The target is a GDSL esterase/lipase from Gossypium.

Target sequence: MSIYPLGCSPMLNAMRKDGCIEVMNQAAILFNDGLKSIIDAAKFDMPTSSLVLVNSYNIVTDIIQNPSYKGFKDANNPCCEVVPLTQLAGNGVSCKKGGRICTDRSAHVFFDGLHPTEKVNVEIATKAFSSDLKTEVYPINVNQLAQL

Starting minibinder sequence: DKELKKLDAAFDELEKEIDENENISDFDKRMFRRLKKVYREHLKDVVELVKSAKSKSEFVKALMKIMARMETELYKVIEEEVKKQ

Every structure and binding outcome described here is a computed prediction, and none has been measured.

The first step makes two substitutions in the binder, Ile24Val and Leu43Asn. Ile24, in a loop, touches target Val23, while Leu43, in helix 2, rests against target Phe31, Leu35 and Ile38. The pair is predicted to diminish binding, so the starting design remains the baseline. The variant cannot be placed reliably. A polar amide probably suits that hydrophobic patch poorly, though the shorter valine may contribute.

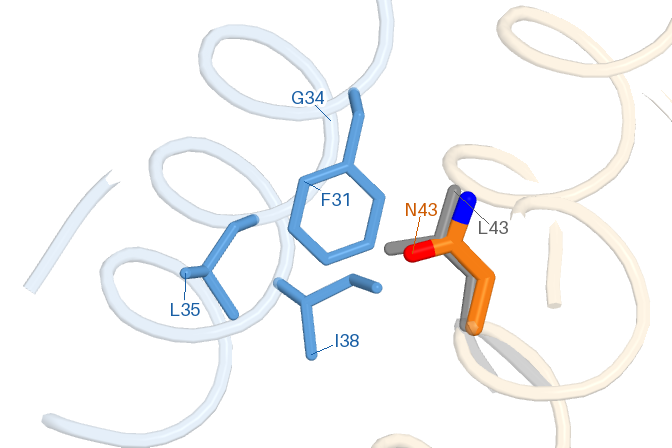
Leu43Asn beside target Phe31, Leu35 and Ile38, with the old side chain gray, the new one orange and target residues blue. The close-ups each come from a single predicted structure, whose polar contacts are dashed; the discussion ignores those that don't recur across predictions.

Next come Leu7Thr in helix 1, where leucine meets target Gly34, and Tyr39Phe in helix 2, where tyrosine contacts target Ala27, Ala28 and Phe31. Predicted binding is essentially unchanged, and the baseline stays. Both new residues keep those partners, suggesting that the ring at position 39 matters more than its hydroxyl.

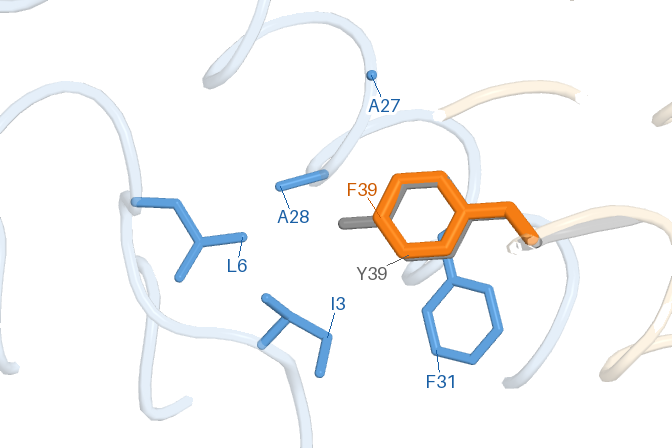
Tyr39Phe with target Ala27, Ala28 and Phe31.

Leu43Met revisits the leucine lying against target Phe31, Leu35 and Ile38. It comes with Tyr75Arg in helix 3, where tyrosine hydrogen-bonds to target Tyr4 and touches Leu114 and His115. The prediction hardly moves, and neither is kept. Methionine preserves the hydrophobic contacts and adds target Gly34, while arginine hydrogen-bonds to His115 instead of Tyr4. Each appears to offer a comparable fit.

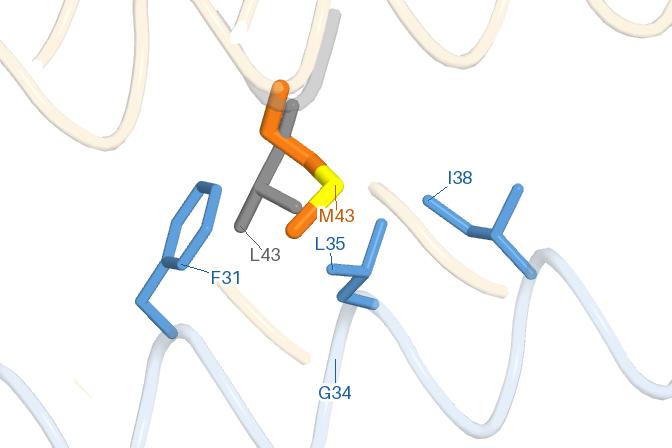
Leu43Met with target Phe31, Gly34, Leu35 and Ile38.

Asp28Arg replaces a helix 2 residue that forms a salt bridge with target Arg16 and touches Val23, while Tyr39Leu replaces the ring beside target Ala27, Ala28 and Phe31. Together they are predicted to diminish binding and are discarded. No dependable bound arrangement emerges. Repulsion between the two arginines and loss of the broad aromatic surface are both plausible causes.

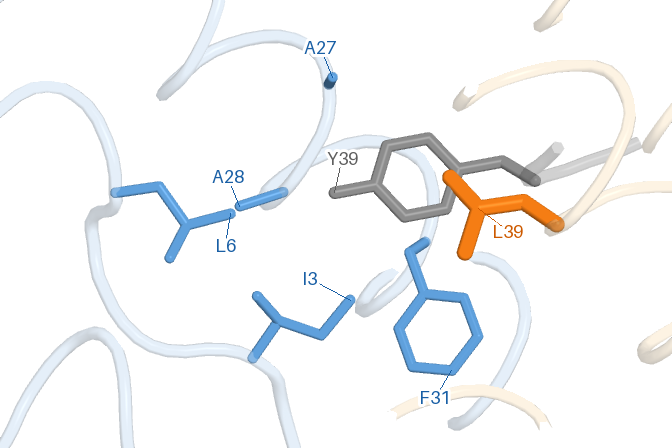
Tyr39Leu near target Ala27, Ala28 and Phe31.

The following step combines His42Thr, Val50Ser and Lys56Ala. In helix 2, His42 has no consistent partner and Val50 touches target Ala42; Lys56, in a loop, lies against target Ser50 and Leu51. This set is predicted to boost binding and becomes the baseline. Thr42 reaches target Phe31, Ser50 only grazes target Ile38 and Ala42, and Ala56 meets target Ser49. Binder Leu43 also gains target Gly34, and Phe59 gains target Ile39. Smaller side chains may let the helices settle closer, but their individual effects cannot be separated.

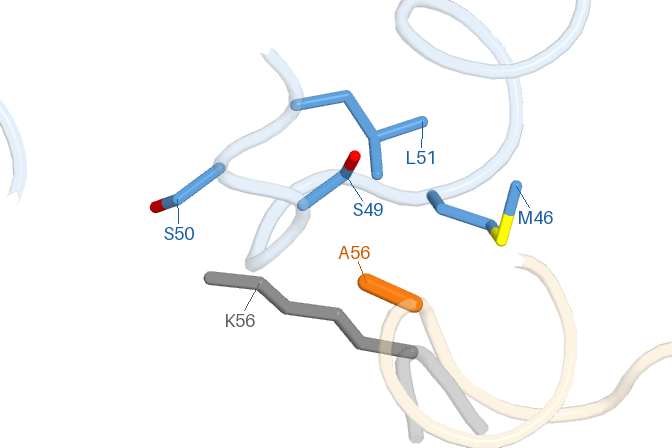
Lys56Ala alongside target Ser49, Ser50 and Leu51.

Asp28Glu lengthens the acid paired with target Arg16 and touching Val23, and Val60Pro alters a helix 3 residue that skims target Leu51. A boost in binding is predicted, and both are carried forward. Glu28 lies against target Ile21 and Val23 without the salt bridge, while Pro60 makes firmer contact with Leu51. Added nonpolar contact may outweigh the lost charge pair.

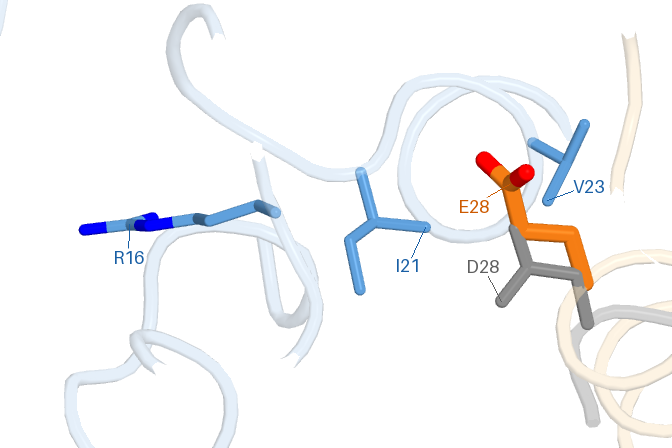
Asp28Glu with target Arg16, Ile21 and Val23.

In helix 2, Phe27Tyr changes a ring resting on target Met15, and Ser50Ile changes the residue grazing target Ile38 and Ala42. Predicted binding diminishes sharply, so the baseline holds. The variant has no trustworthy placement. Isoleucine may crowd a site where valine and serine fit, or the new hydroxyl may sit badly beside methionine.

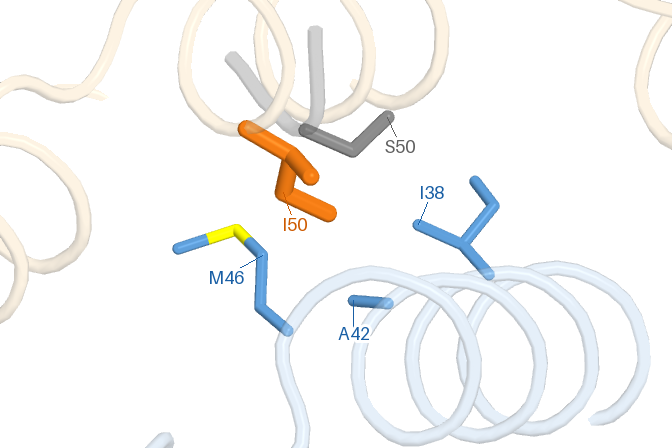
Ser50Ile near target Ile38, Ala42 and Met46.

Glu3Asp shortens a helix 1 residue that brushes target Ser37 and Ile38, while Lys83Asp reverses the charge of a helix 3 residue touching target Asn91. The pair is predicted to diminish binding greatly and is dropped. The binding geometry becomes uncertain, and the earlier contacts do not explain so large a loss.

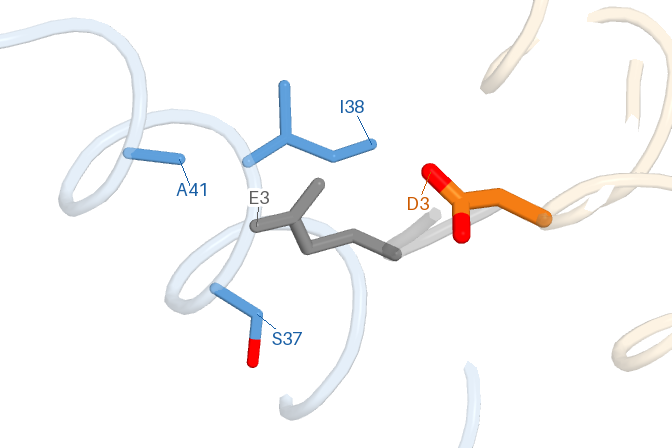
Glu3Asp, laid onto the earlier design's pose, with target Ser37, Ile38 and Ala41.

Glu28Tyr, Phe59Glu and Lys83Asn follow. Glu28 contacts target Ile21 and Val23, Phe59 in helix 3 contacts target Ile39, Met46 and Leu51, and Lys83 touches target Asn91. Binding is again predicted to diminish steeply, and all three are set aside. No credible complex is obtained. A charge in the hydrophobic site of Phe59 is a likely liability, although the other substitutions may share the blame.

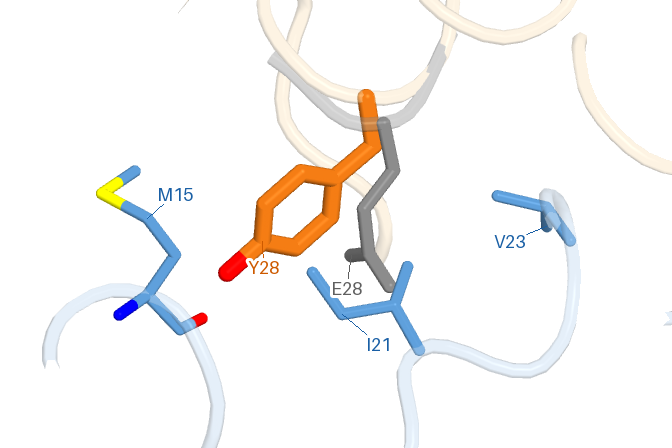
Glu28Tyr, overlaid on the earlier design's pose, with target Met15, Ile21 and Val23.

Leu14Ile alters a helix 1 contact with target Gln26 and Leu30, and Phe59Asp replaces the ring against target Ile39, Met46 and Leu51. These are predicted to diminish binding, leaving the baseline in place. Ile14 retains only Leu30, Asp59 has no stable partner, and neighbouring Pro60 loses Leu51. Both acids tried at position 59 accompany losses, which suggests a need for a hydrophobic side chain.

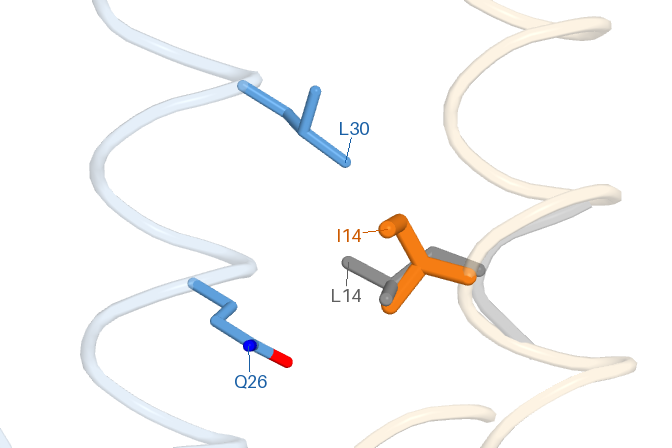
Leu14Ile with target Gln26 and Leu30.

Tyr39Phe, at the ring contacting target Ala27, Ala28 and Phe31, is now paired with Lys83Ala, at the lysine touching target Asn91. Predicted binding stays level, and neither is adopted. Phe39 keeps all three partners, while Ala83 just brushes target Leu85. The lysine therefore seems dispensable, so its removal alone probably does not explain the earlier losses.

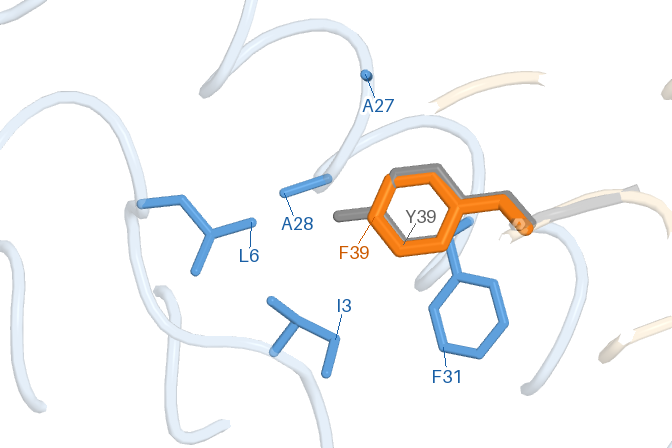
Tyr39Phe beside target Ala27, Ala28 and Phe31.

Phe11Ala removes a helix 1 ring resting on target Leu30, and Ala53Asn changes a loop residue with no regular target contact. The prediction is for diminished binding, so the baseline is retained. Ala11 scarcely reaches Leu30, and Asn53 finds no partner. Lost coverage of the leucine is the likelier cause, despite a few contacts gained elsewhere.

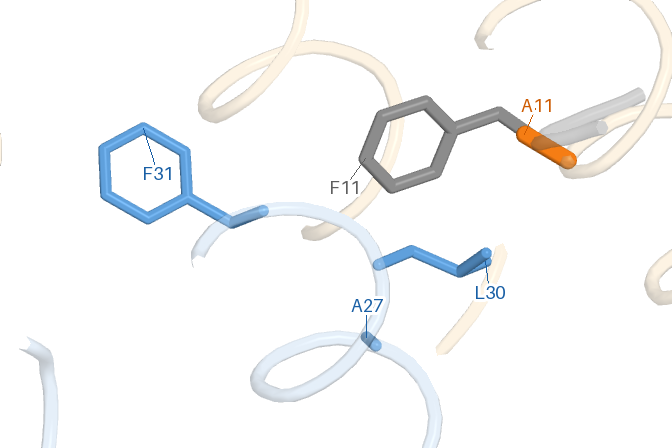
Phe11Ala with target Ala27, Leu30 and Phe31.

Val47Leu enlarges a helix 2 residue touching target Ile38, while Glu79Gln neutralizes a helix 3 residue beside target Asn91. They are predicted to boost binding and join the baseline. Leu47 keeps Ile38, and Gln79 shifts to target Leu85. Binder Leu74, Tyr75 and Ile78 gain target Leu6, Met11 and Leu12, respectively, though Tyr75 loses Leu114. Helix 3 may be seating more snugly on this nonpolar surface.

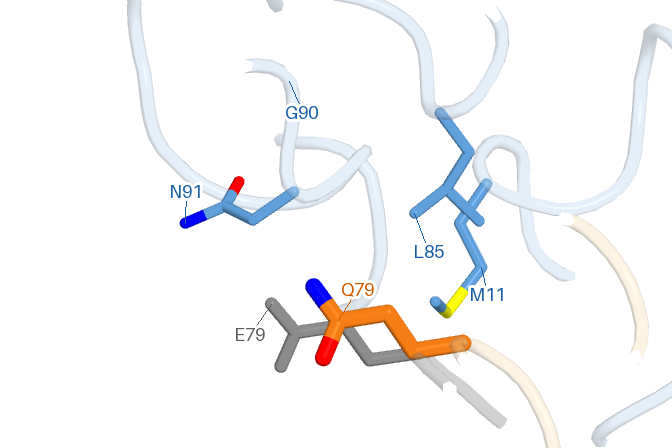
Glu79Gln among target Met11, Leu85, Gly90 and Asn91.

Leu7Phe and Phe11Tyr both lie in helix 1, where Leu7 now touches target Leu30 and Gly34, and Phe11 touches Leu30. Here the prediction is a boost in binding, and both are kept. Phe7 holds Leu30 but gives up Gly34, Tyr11 spans Ala27 and Leu30, and binder Glu3 settles against target Ser37 and Ile38. Two rings, one helical turn apart, plausibly cover the leucine more fully.

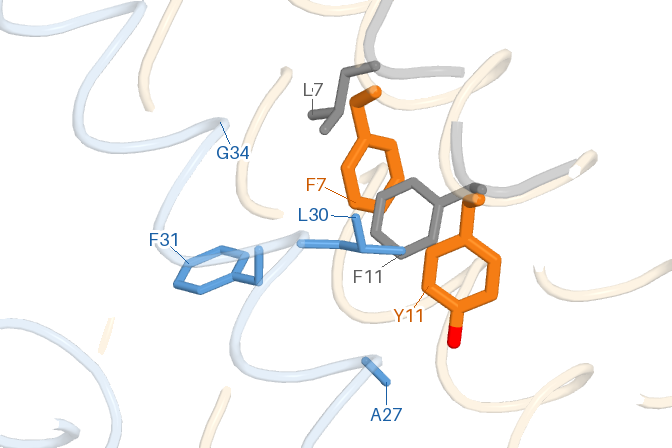
Leu7Phe and Phe11Tyr with target Ala27, Leu30, Phe31 and Gly34.

Phe32His changes a helix 2 ring against target Val23 and Ala27, and Glu71Lys reverses a helix 3 charge that grazes target His115. Little changes in predicted binding, and the baseline stands. Neither new residue holds a target contact, but binder Ala10 and Leu14 pick up target Leu30, which may compensate.

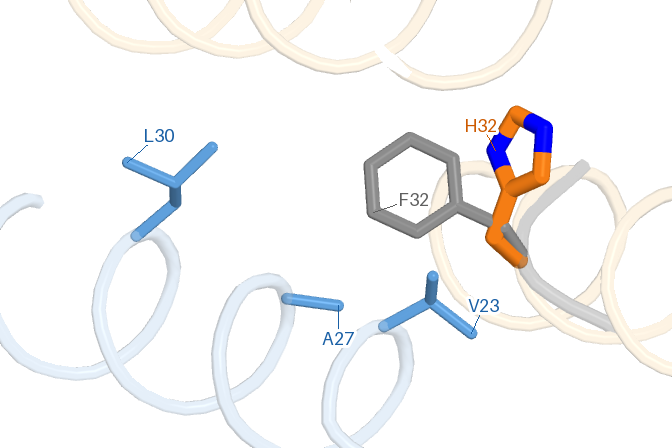
Phe32His near target Val23, Ala27 and Leu30.

In helix 3, Tyr75Val shrinks a residue touching target Met11 and Val93, while Val82Ile enlarges one touching target Met15 and Leu85. The pair is predicted to boost binding substantially and becomes the baseline. Val75 keeps Val93, and Ile82 adds target Leu12. Binder Glu71 gains a hydrogen bond to target His115 and Tyr39 reaches target Ile3, although Lys83 loses its bond to the backbone of target Gln87. Redistributing bulk probably improves the helix's fit, but neither substitution is tested alone.

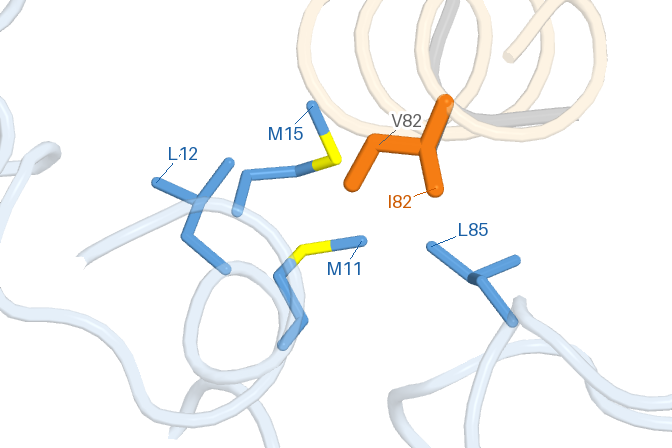
Val82Ile with target Met11, Leu12, Met15 and Leu85.

Tyr39Phe returns, with the tyrosine now contacting target Ile3, Ala27, Ala28 and Phe31. It is joined by Lys65Ala, at a helix 3 position with no lasting target contact. Predicted binding is about the same, so neither is retained. Phe39 keeps the same partners and Ala65 has none, again suggesting that the hydroxyl contributes little.

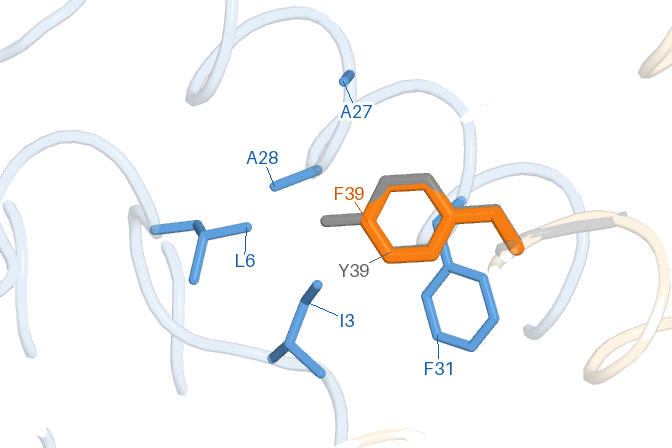
Tyr39Phe with target Ile3, Ala27, Ala28 and Phe31.

The best design is the baseline reached with Tyr75Val and Val82Ile. It also carries Leu7Phe, Phe11Tyr, Asp28Glu, His42Thr, Val47Leu, Val50Ser, Lys56Ala, Val60Pro and Glu79Gln. It is predicted to bind far better than the starting design, with a confidently modelled interface.

Final sequence: DKELKKFDAAYDELEKEIDENENISDFEKRMFRRLKKVYRETLKDVLELSKSAKSASEFPKALMKIMARMETELVKVIQEEIKKQ

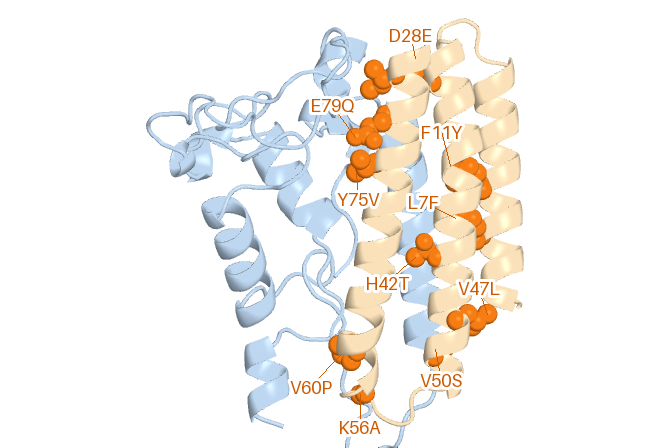
The final complex, with the target pale blue, the binder pale orange and side chains that differ from the start as orange spheres.

The predictions favor a binder that covers this target's hydrophobic surface with closely fitted side chains. At the centre, they favor an aromatic ring at binder position 39, either tyrosine or phenylalanine, against target Ala27, Ala28 and Phe31. Leucine or methionine suits position 43 against target Phe31, Leu35 and Ile38, with leucine at 47 alongside. Rings at 7 and 11 cover target Leu30, and Phe59 and Pro60 cover target Leu51.

Along helix 3, the favored pattern is a compact valine at 75, isoleucines at 78 and 82 over the target's Met11, Leu12 and Met15 patch, and neutral glutamine at 79. Hydrogen bonds lie at the edges, from Glu71 to target His115 and from Gln79 and Lys83 to the backbone of the target's nearby loop. Small residues suit 42, 50 and 56, and glutamate suits 28 even without a salt bridge.

The predictions argue against acids at 59, asparagine at 43, alanine at 11 and loss of the ring at 39. They also suggest caution with arginine or tyrosine at 28, tyrosine at 27, isoleucine at 50, and aspartate at 3 or 83. Because every step combines substitutions, each of these preferences remains an inference.